# Mutating a minibinder against a Lachnospiraceae core-binding domain

The target is a core-binding (CB) domain-containing protein from Lachnospiraceae.

Target sequence: MNIRTNLIQSVIGALSGKADDKIIDLVQDVLIIQLNRYELNERCTEVAIRDDTAEGILGKYIATKRIEGKAETTLRRYREQNLALITYLGKHLNKITTNDIRFYLSVKRQRDKVSNRTLDGMRRCYASFFKWRHNQP

Starting binder sequence: MSEDELAYFAGVPPDEDGMVYVAMSPPNNPDDPVPLYLPKDEAIEFMREGYDVELISKEEFEELAAQ

Modelled complex:
Amino acid sequence: MNIRTNLIQSVIGALSGKADDKIIDLVQDVLIIQLNRYELNERCTEVAIRDDTAEGILGKYIATKRIEGKAETTLRRYREQNLALITYLGKHLNKITTNDIRFYLSVKRQRDKVSNRTLDGMRRCYASFFKWRHNQP
Amino acid sequence: MSEDELAYFAGVPPDEDGMVYVAMSPPNNPDDPVPLYLPKDEAIEFMREGYDVELISKEEFEELAAQ
């Protein structure tokens, strides 16, 4: 359940039994529309994603690359590309092998018709993350 | 992957370019095979790592790829 949904449910739960049902429905509709315009983070968001998850580990990698001076558009691409790989494979990050990555790239090339130039960029993107991951204590 | 399946696959000759046609499933979804055209040595590497690799004909490959 994402942060936006949690916020909405918290507000609706606080109003239940205290306001008319028509008003509660209106508040929910307004919240859905207005919150869609914003990127939401919890006040303690630096610890909201568990450190041992793929997203948590990738977040640390992205933070490292940001300190190294990478542009935000590059960092967004790195995050998206690595998450797509990990999600497709459905394996624990520590179990992903070189052949798993090769398999994914073969699927992208042959089924999805991704160009060799794009595949080379993807390969370099994955190599950077998994090499960094291997070097982490 | 059984040793018998690997031995059988190893004995099947590749085409003129050293390639084979296979159906392979992602590790998390064994019921969604993807048709691939791969070097035979690469397909064997996948089998050794426990991937479900099924040898298919060129005609089967073309039918699956057209889906």
């Amino acid at each position: 359940m994402n942060i936006r949904t949690n916020l909405i449910q918290s507000v609706i739960g606080a109003l239940s039994g205290k306001a008319d049902d028509k008003i509660i429905d209106l508040v929910q509709d307004v919240l859905i529309i207005q919150l869609n315009r914003y990127e939401l983070n919890e006040r303690c968001t630096e610890v909201a994603i568990r450190d041992d998850t793929a997203e948590g580990i990738l977040g640390k990698y992205i933070a490292t690359k940001r300190i190294e001076g990478k542009a935000e558009t590059t960092l967004r691409r790195y995050r998206e590309q690595n998450l797509a790989l990990i999600t497709y494979l459905g394996k624990h990050l520590n179990k992903i092998t070189t052949n798993d990555i090769r398999f994914y790239l073969s699927v992208k090339r042959q089924r999805d018709k991704v160009s060799n130039r794009t595949l080379d960029g993807m390969r370099r993107c994955y190599a950077s993350f998994f090499k960094w991951r291997h070097n982490q204590p | 992957m059984s040793e018998d399946e690997l031995a059988y696959f190893a004995g099947v000759p590749p085409d003129e370019d050293g390639m084979v046609y296979v159906a392979m499933s992602p590790p998390n979804n064994p019921d969604d095979p993807v048709p691939l055209y791969l070097p035979k040595d690469e397909a064997i590497e996948f089998m050794r790592e426990g991937y479900d690799v099924e040898l298919i004909s060129k005609e089967e490959f073309e039918e699956l790829a057209a889906q």

All structures and effects on binding here are computed predictions, not measurements.

## 1. What happens with V to Y at position 34 and Y to E at position 37?

Predicted binding is greatly reduced, so the starting binder remains the working design. Its V34 rests against target V107 and R111, and its Y37 backbone hydrogen-bonds to target Q110. The variant cannot be placed reliably, leaving the effect of each mutation unclear.

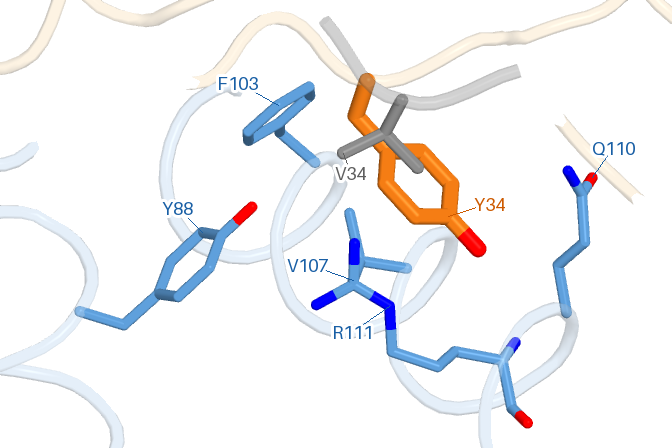
V to Y at position 34 is shown near target V107 and R111, with the old side chain gray, the new one orange and target residues blue. These views use one predicted model apiece and draw its polar contacts as dashes; the text goes by what most predictions agree on, which may be fewer bonds.

## 2. What does E to S at position 45 do?

Predicted binding is essentially unchanged. Binder E45 only grazes target N99, whereas serine hydrogen-bonds to it. The bond brings no evident gain, and the serine is not kept.

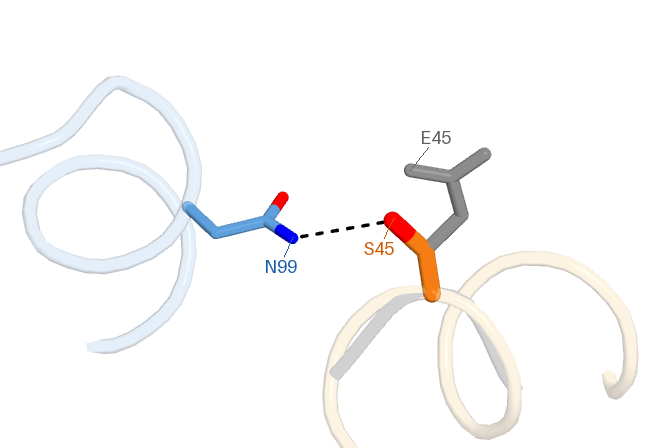
E to S at position 45 is shown with target N99, the old binder overlaid on the new pose.

## 3. How about M to L at position 24 with L to E at position 36?

Predicted affinity is lower, and neither is kept. Leucine at 24 meets target F103 as methionine did. Binder E36 hydrogen-bonds to target S106 and Q110 and forms a salt bridge with R109, but gives up leucine's contact with F103. Binder V34 shifts toward F103, and the Y37 backbone bond disappears. Polar bonds may be poor compensation for nonpolar contact here, though either mutation could be responsible.

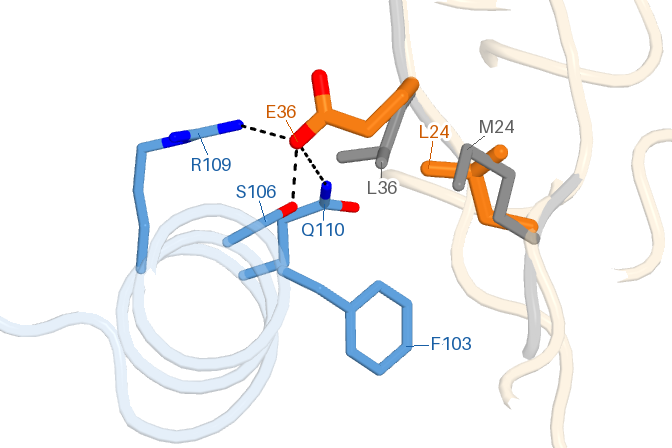
Mutations L to E at position 36 and M to L at position 24 appear with target F103, S106, R109 and Q110, the old binder overlaid on the new pose.

## 4. What follows from P to V at position 27 and P to E at position 35?

Predicted binding is weaker, so both prolines stay. Binder P27 lies against target L89 and K91, while valine finds no lasting contact. Position 35 only brushes target Q110 either way. The lost contact may matter, as may the backbone rigidity that either proline supplies.

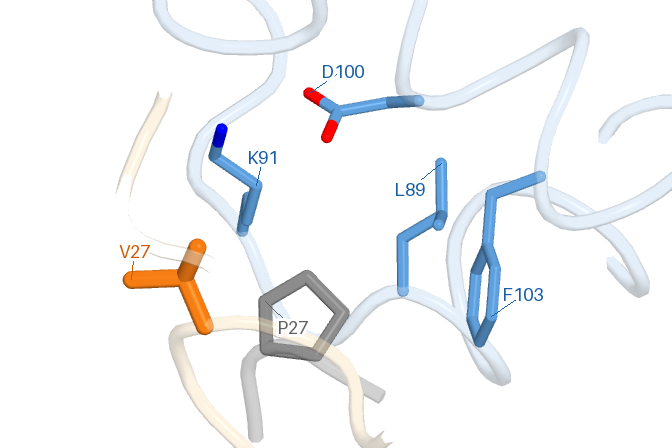
P to V at position 27 is shown near target L89 and K91.

## 5. And P to D at position 27 with L to H at position 38?

The pair is predicted to diminish binding sharply and is dropped. Binder P27, beside target L89 and K91, and binder L38, just within reach of target S106 and Q110, both become more polar. With no trustworthy pose for the variant, contacts cannot explain the loss.

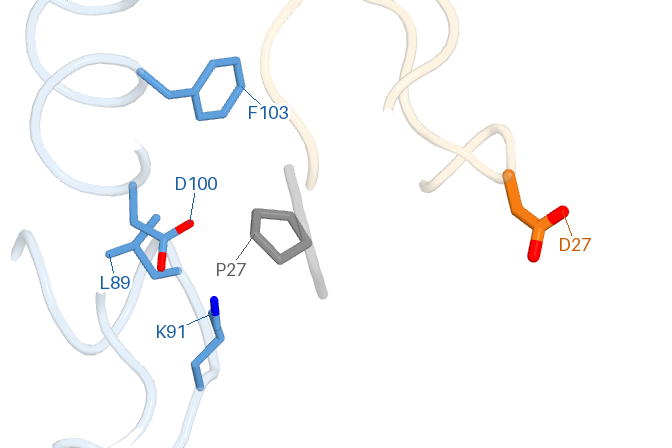
P to D at position 27 appears near target L89 and K91, the variant overlaid on the earlier design's pose.

## 6. What comes of P to R at position 26 and Y to G at position 51?

Predicted affinity is far lower, and the working design stands. Binder P26 touches target Y88 and F103, while binder Y51 touches F103 and hydrogen-bonds to target D100. The variant's placement is uncertain, but adding charge beside aromatic rings and removing a tyrosine side chain are both plausible costs.

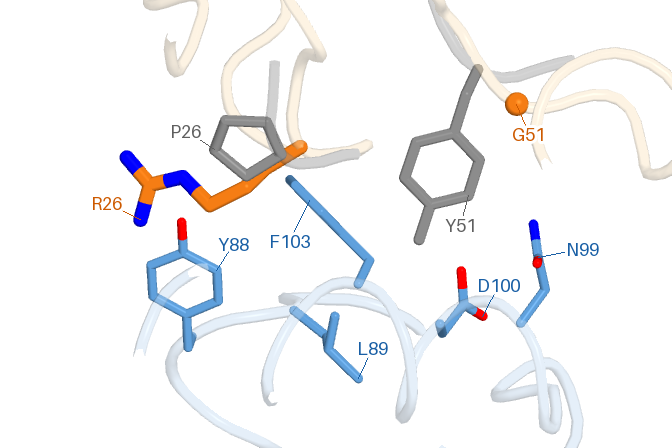
Mutations P to R at position 26 and Y to G at position 51 are shown with target Y88, D100 and F103.

## 7. What about M to I at position 24 with P to L at position 26?

Predicted binding is improved, and this variant becomes the working design. Binder I24 retains the contact with target F103. Binder L26 keeps proline's partners, target Y88 and F103, and also reaches L89, whose backbone gains a hydrogen bond from binder N28. Branched nonpolar side chains seem to suit this hydrophobic patch, though this variant cannot divide the credit.

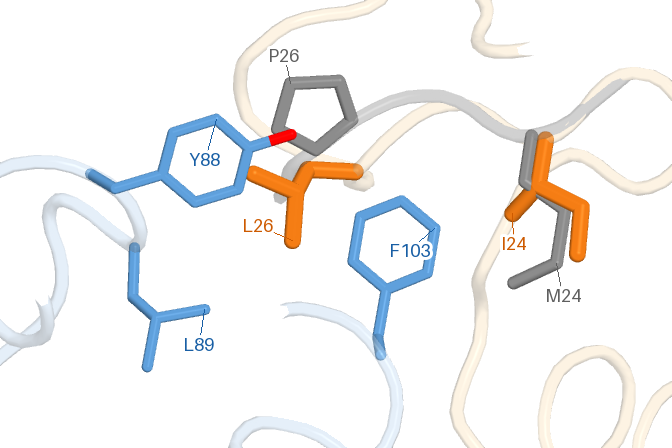
Mutations P to L at position 26 and M to I at position 24 are shown with target Y88, L89 and F103.

## 8. How does F to L at position 46 fare?

Predicted binding is stronger, and L46 joins the working design. In the binder's second helix, phenylalanine touched target N99, R102 and F103; leucine keeps N99 and F103. Binder L36 now reaches target V107, while binder L26 loses target L89. A smaller nonpolar side chain may let the surfaces settle together more comfortably.

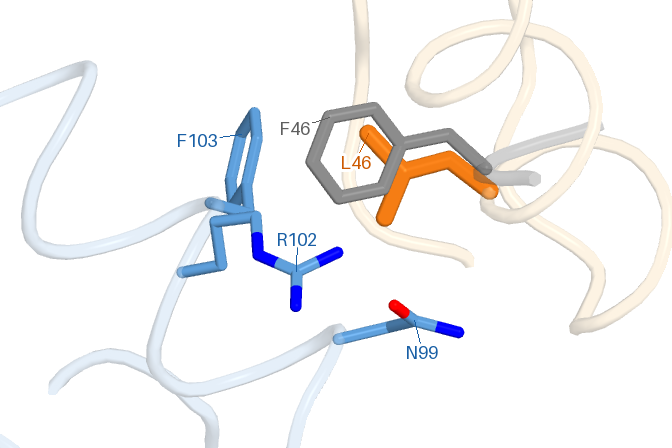
F to L at position 46 is shown with target N99, R102 and F103.

## 9. What do N to R at position 28 and L to Y at position 46 do?

Predicted binding is reduced, and both are discarded. Binder N28 hydrogen-bonds to the backbone of target L89 and G90; arginine bonds to that of Y88 and L89. Binder Y46 keeps leucine's partners and adds a bond to the target F103 backbone. Binder D32 gains a salt bridge with target R111, but binder L36 loses target V107 and the Y37 backbone bond breaks. Either larger side chain might be displacing that strand.

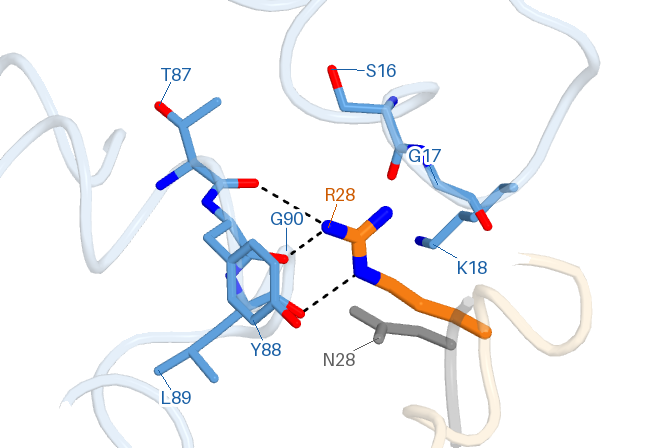
N to R at position 28 appears with target Y88, L89 and G90, the old binder overlaid on the new pose.

## 10. What if I to M at position 24 accompanies N to R at position 28?

Predicted binding is much weaker, so I24 and N28 stay. Binder M24 still meets target F103, while binder R28 rests on target L89 and G90 and bonds to the T87 backbone instead. Despite new contacts elsewhere, binder L36 again loses target V107, the Y37 bond goes, and binder E42 leaves target R102. Both arginine variants disturb the same strand, which suggests, without proving, a poor fit at 28.

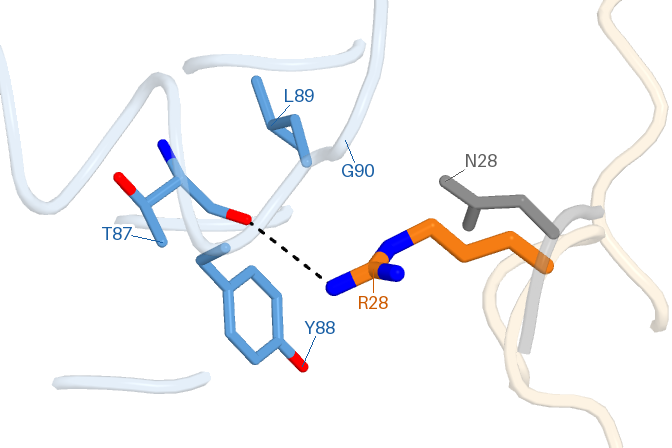
N to R at position 28 is shown with target T87, L89 and G90.

## 11. What is the effect of E to Q at both positions 42 and 45?

Predicted affinity is about the same, and the glutamates stay. Binder Q42 remains against target R102 and adds a hydrogen bond to target S106; position 45 still only skims target N99. Neither negative charge appears essential.

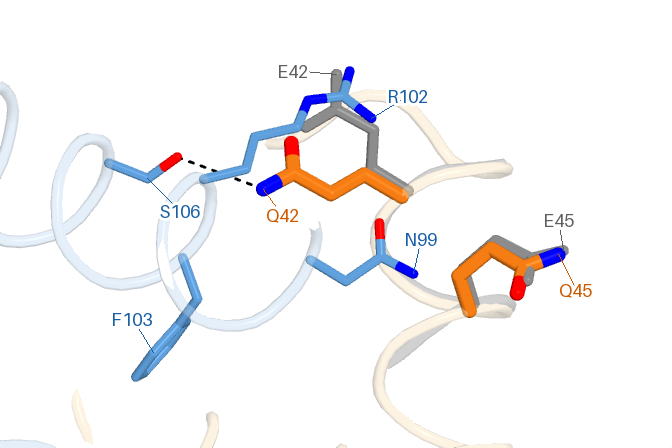
The E to Q mutations at positions 42 and 45 are shown with target N99, R102 and S106.

## 12. What does E to S at position 45 do in the current working design?

Predicted binding is again effectively unchanged, and the mutation is set aside. This time serine, like glutamate, hardly reaches target N99, although binder L26 regains target L89. Position 45 looks peripheral.

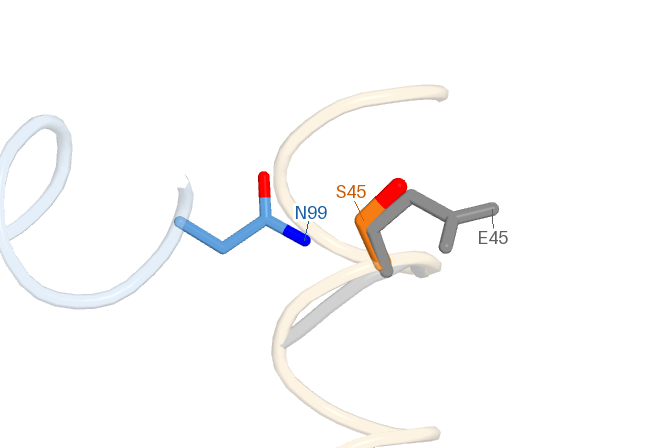
E to S at position 45 is shown beside target N99.

## 13. How do N to S at position 28 and L to N at position 36 fare?

Predicted affinity is far lower, and neither is carried forward. Binder S28 loses asparagine's bonds to the target backbone. Binder L36 spanned target F103, S106, V107 and Q110, whereas N36 only hydrogen-bonds to S106. Binder L46 also loses F103, and the Y37 bond is gone. Reduced cover over F103 may contribute, but the two mutations are not separated.

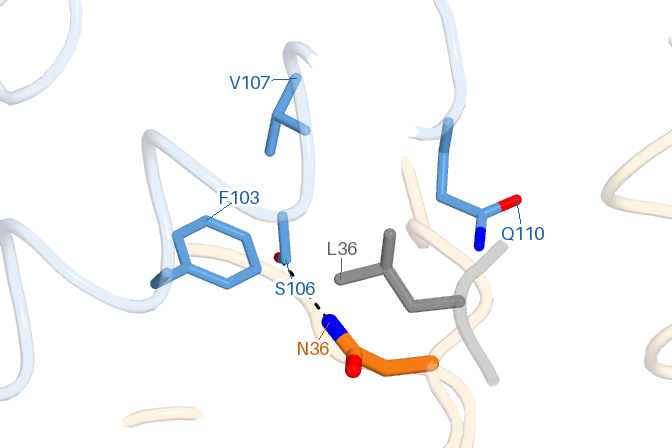
L to N at position 36 is shown with target F103, S106, V107 and Q110.

## 14. What about I to L at position 56?

Predicted binding stays much as it was, so isoleucine remains. Neither side chain in this binder loop makes lasting contact with the target, which fits the neutral result.

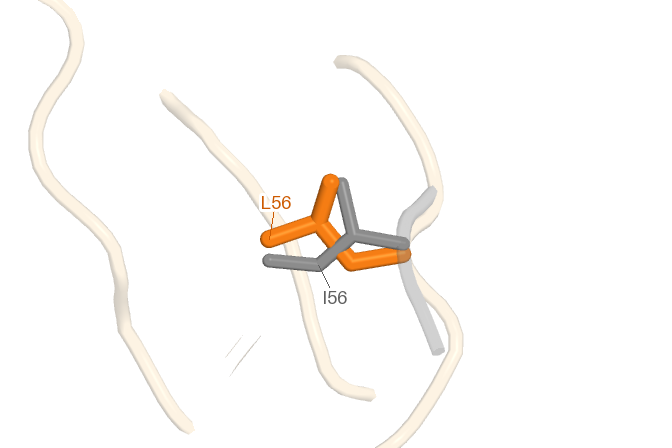
I to L at position 56 is shown with the old binder overlaid on the new pose and no target residue near enough to draw.

## 15. What does I to M at position 24 do alone?

This reversion is predicted to diminish binding, so I24 stays. Both side chains touch target F103, so the contacts alone do not explain the difference. Isoleucine is less flexible and favors β-strands, and may steady the binder's first strand against that ring.

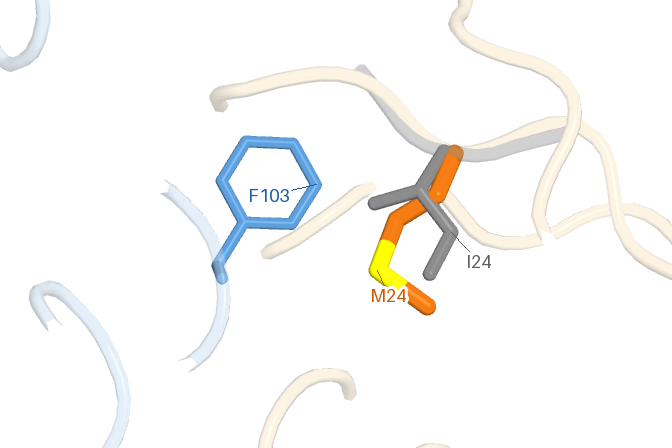
I to M at position 24 appears with target F103, the old binder overlaid on the new pose.

## 16. What happens with L to N at position 46?

Predicted binding is weaker, and L46 is retained. Asparagine hydrogen-bonds to target N99 but abandons target F103, and binder E49 loses its own bond to N99. Salt bridges from binder D32 and E42 to target R111 and R102, respectively, do not make up for it. Across the residues tried here, moderate size with nonpolar character seems to fit best.

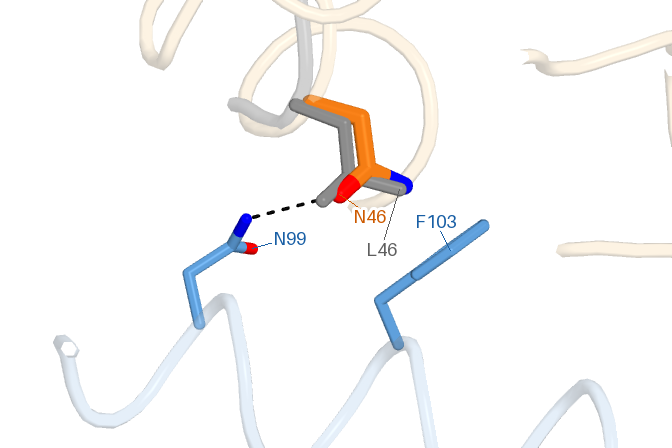
L to N at position 46 appears with target N99 and F103, the old binder overlaid on the new pose.

## What does this target want from a binder?

The best design comes from variant 8 and carries M to I at position 24, P to L at position 26 and F to L at position 46. Its interface is modelled with confidence, and its predicted binding is much stronger than the starting binder's.

Final binder sequence: MSEDELAYFAGVPPDEDGMVYVAISLPNNPDDPVPLYLPKDEAIELMREGYDVELISKEEFEELAAQ

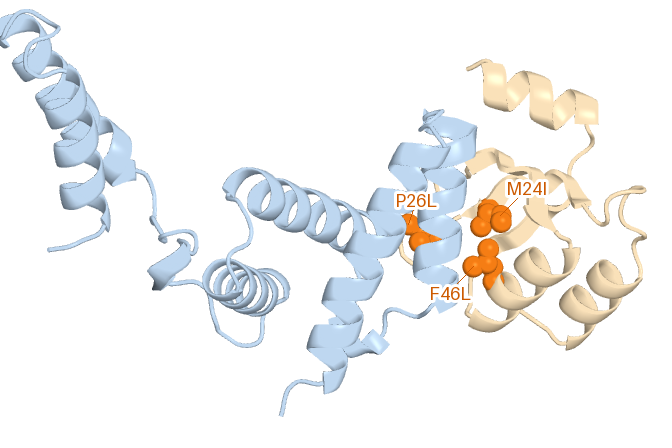
The final complex shows the target in pale blue and the binder in pale orange, with side chains that differ from the start as orange spheres.

The predictions favor a nonpolar cluster around target F103, formed by binder I24, L26, L36, L46 and the ring of Y51. Single mutations support isoleucine over methionine at 24, and leucine over phenylalanine or asparagine at 46. Evidence for the others comes from paired mutations. Binder L26 also covers target Y88, and binder V34 and L36 cover target V107.

Around this cluster, the favored design has hydrogen bonds from binder N28 to the target L89 and G90 backbone, from the Y37 backbone to target Q110, from E49 to target T97 and N99, and from Y51 to target D100. Binder positions 42, 45 and 56 tolerate the substitutions tried.

The predictions argue against trading contact with F103 for polar bonds, particularly at binder positions 36 and 46. Replacing P27 or N28 also looks risky, although neither was changed alone. Extra hydrogen bonds and salt bridges do not rescue predicted binding when the nonpolar contacts or the Y37 backbone bond give way.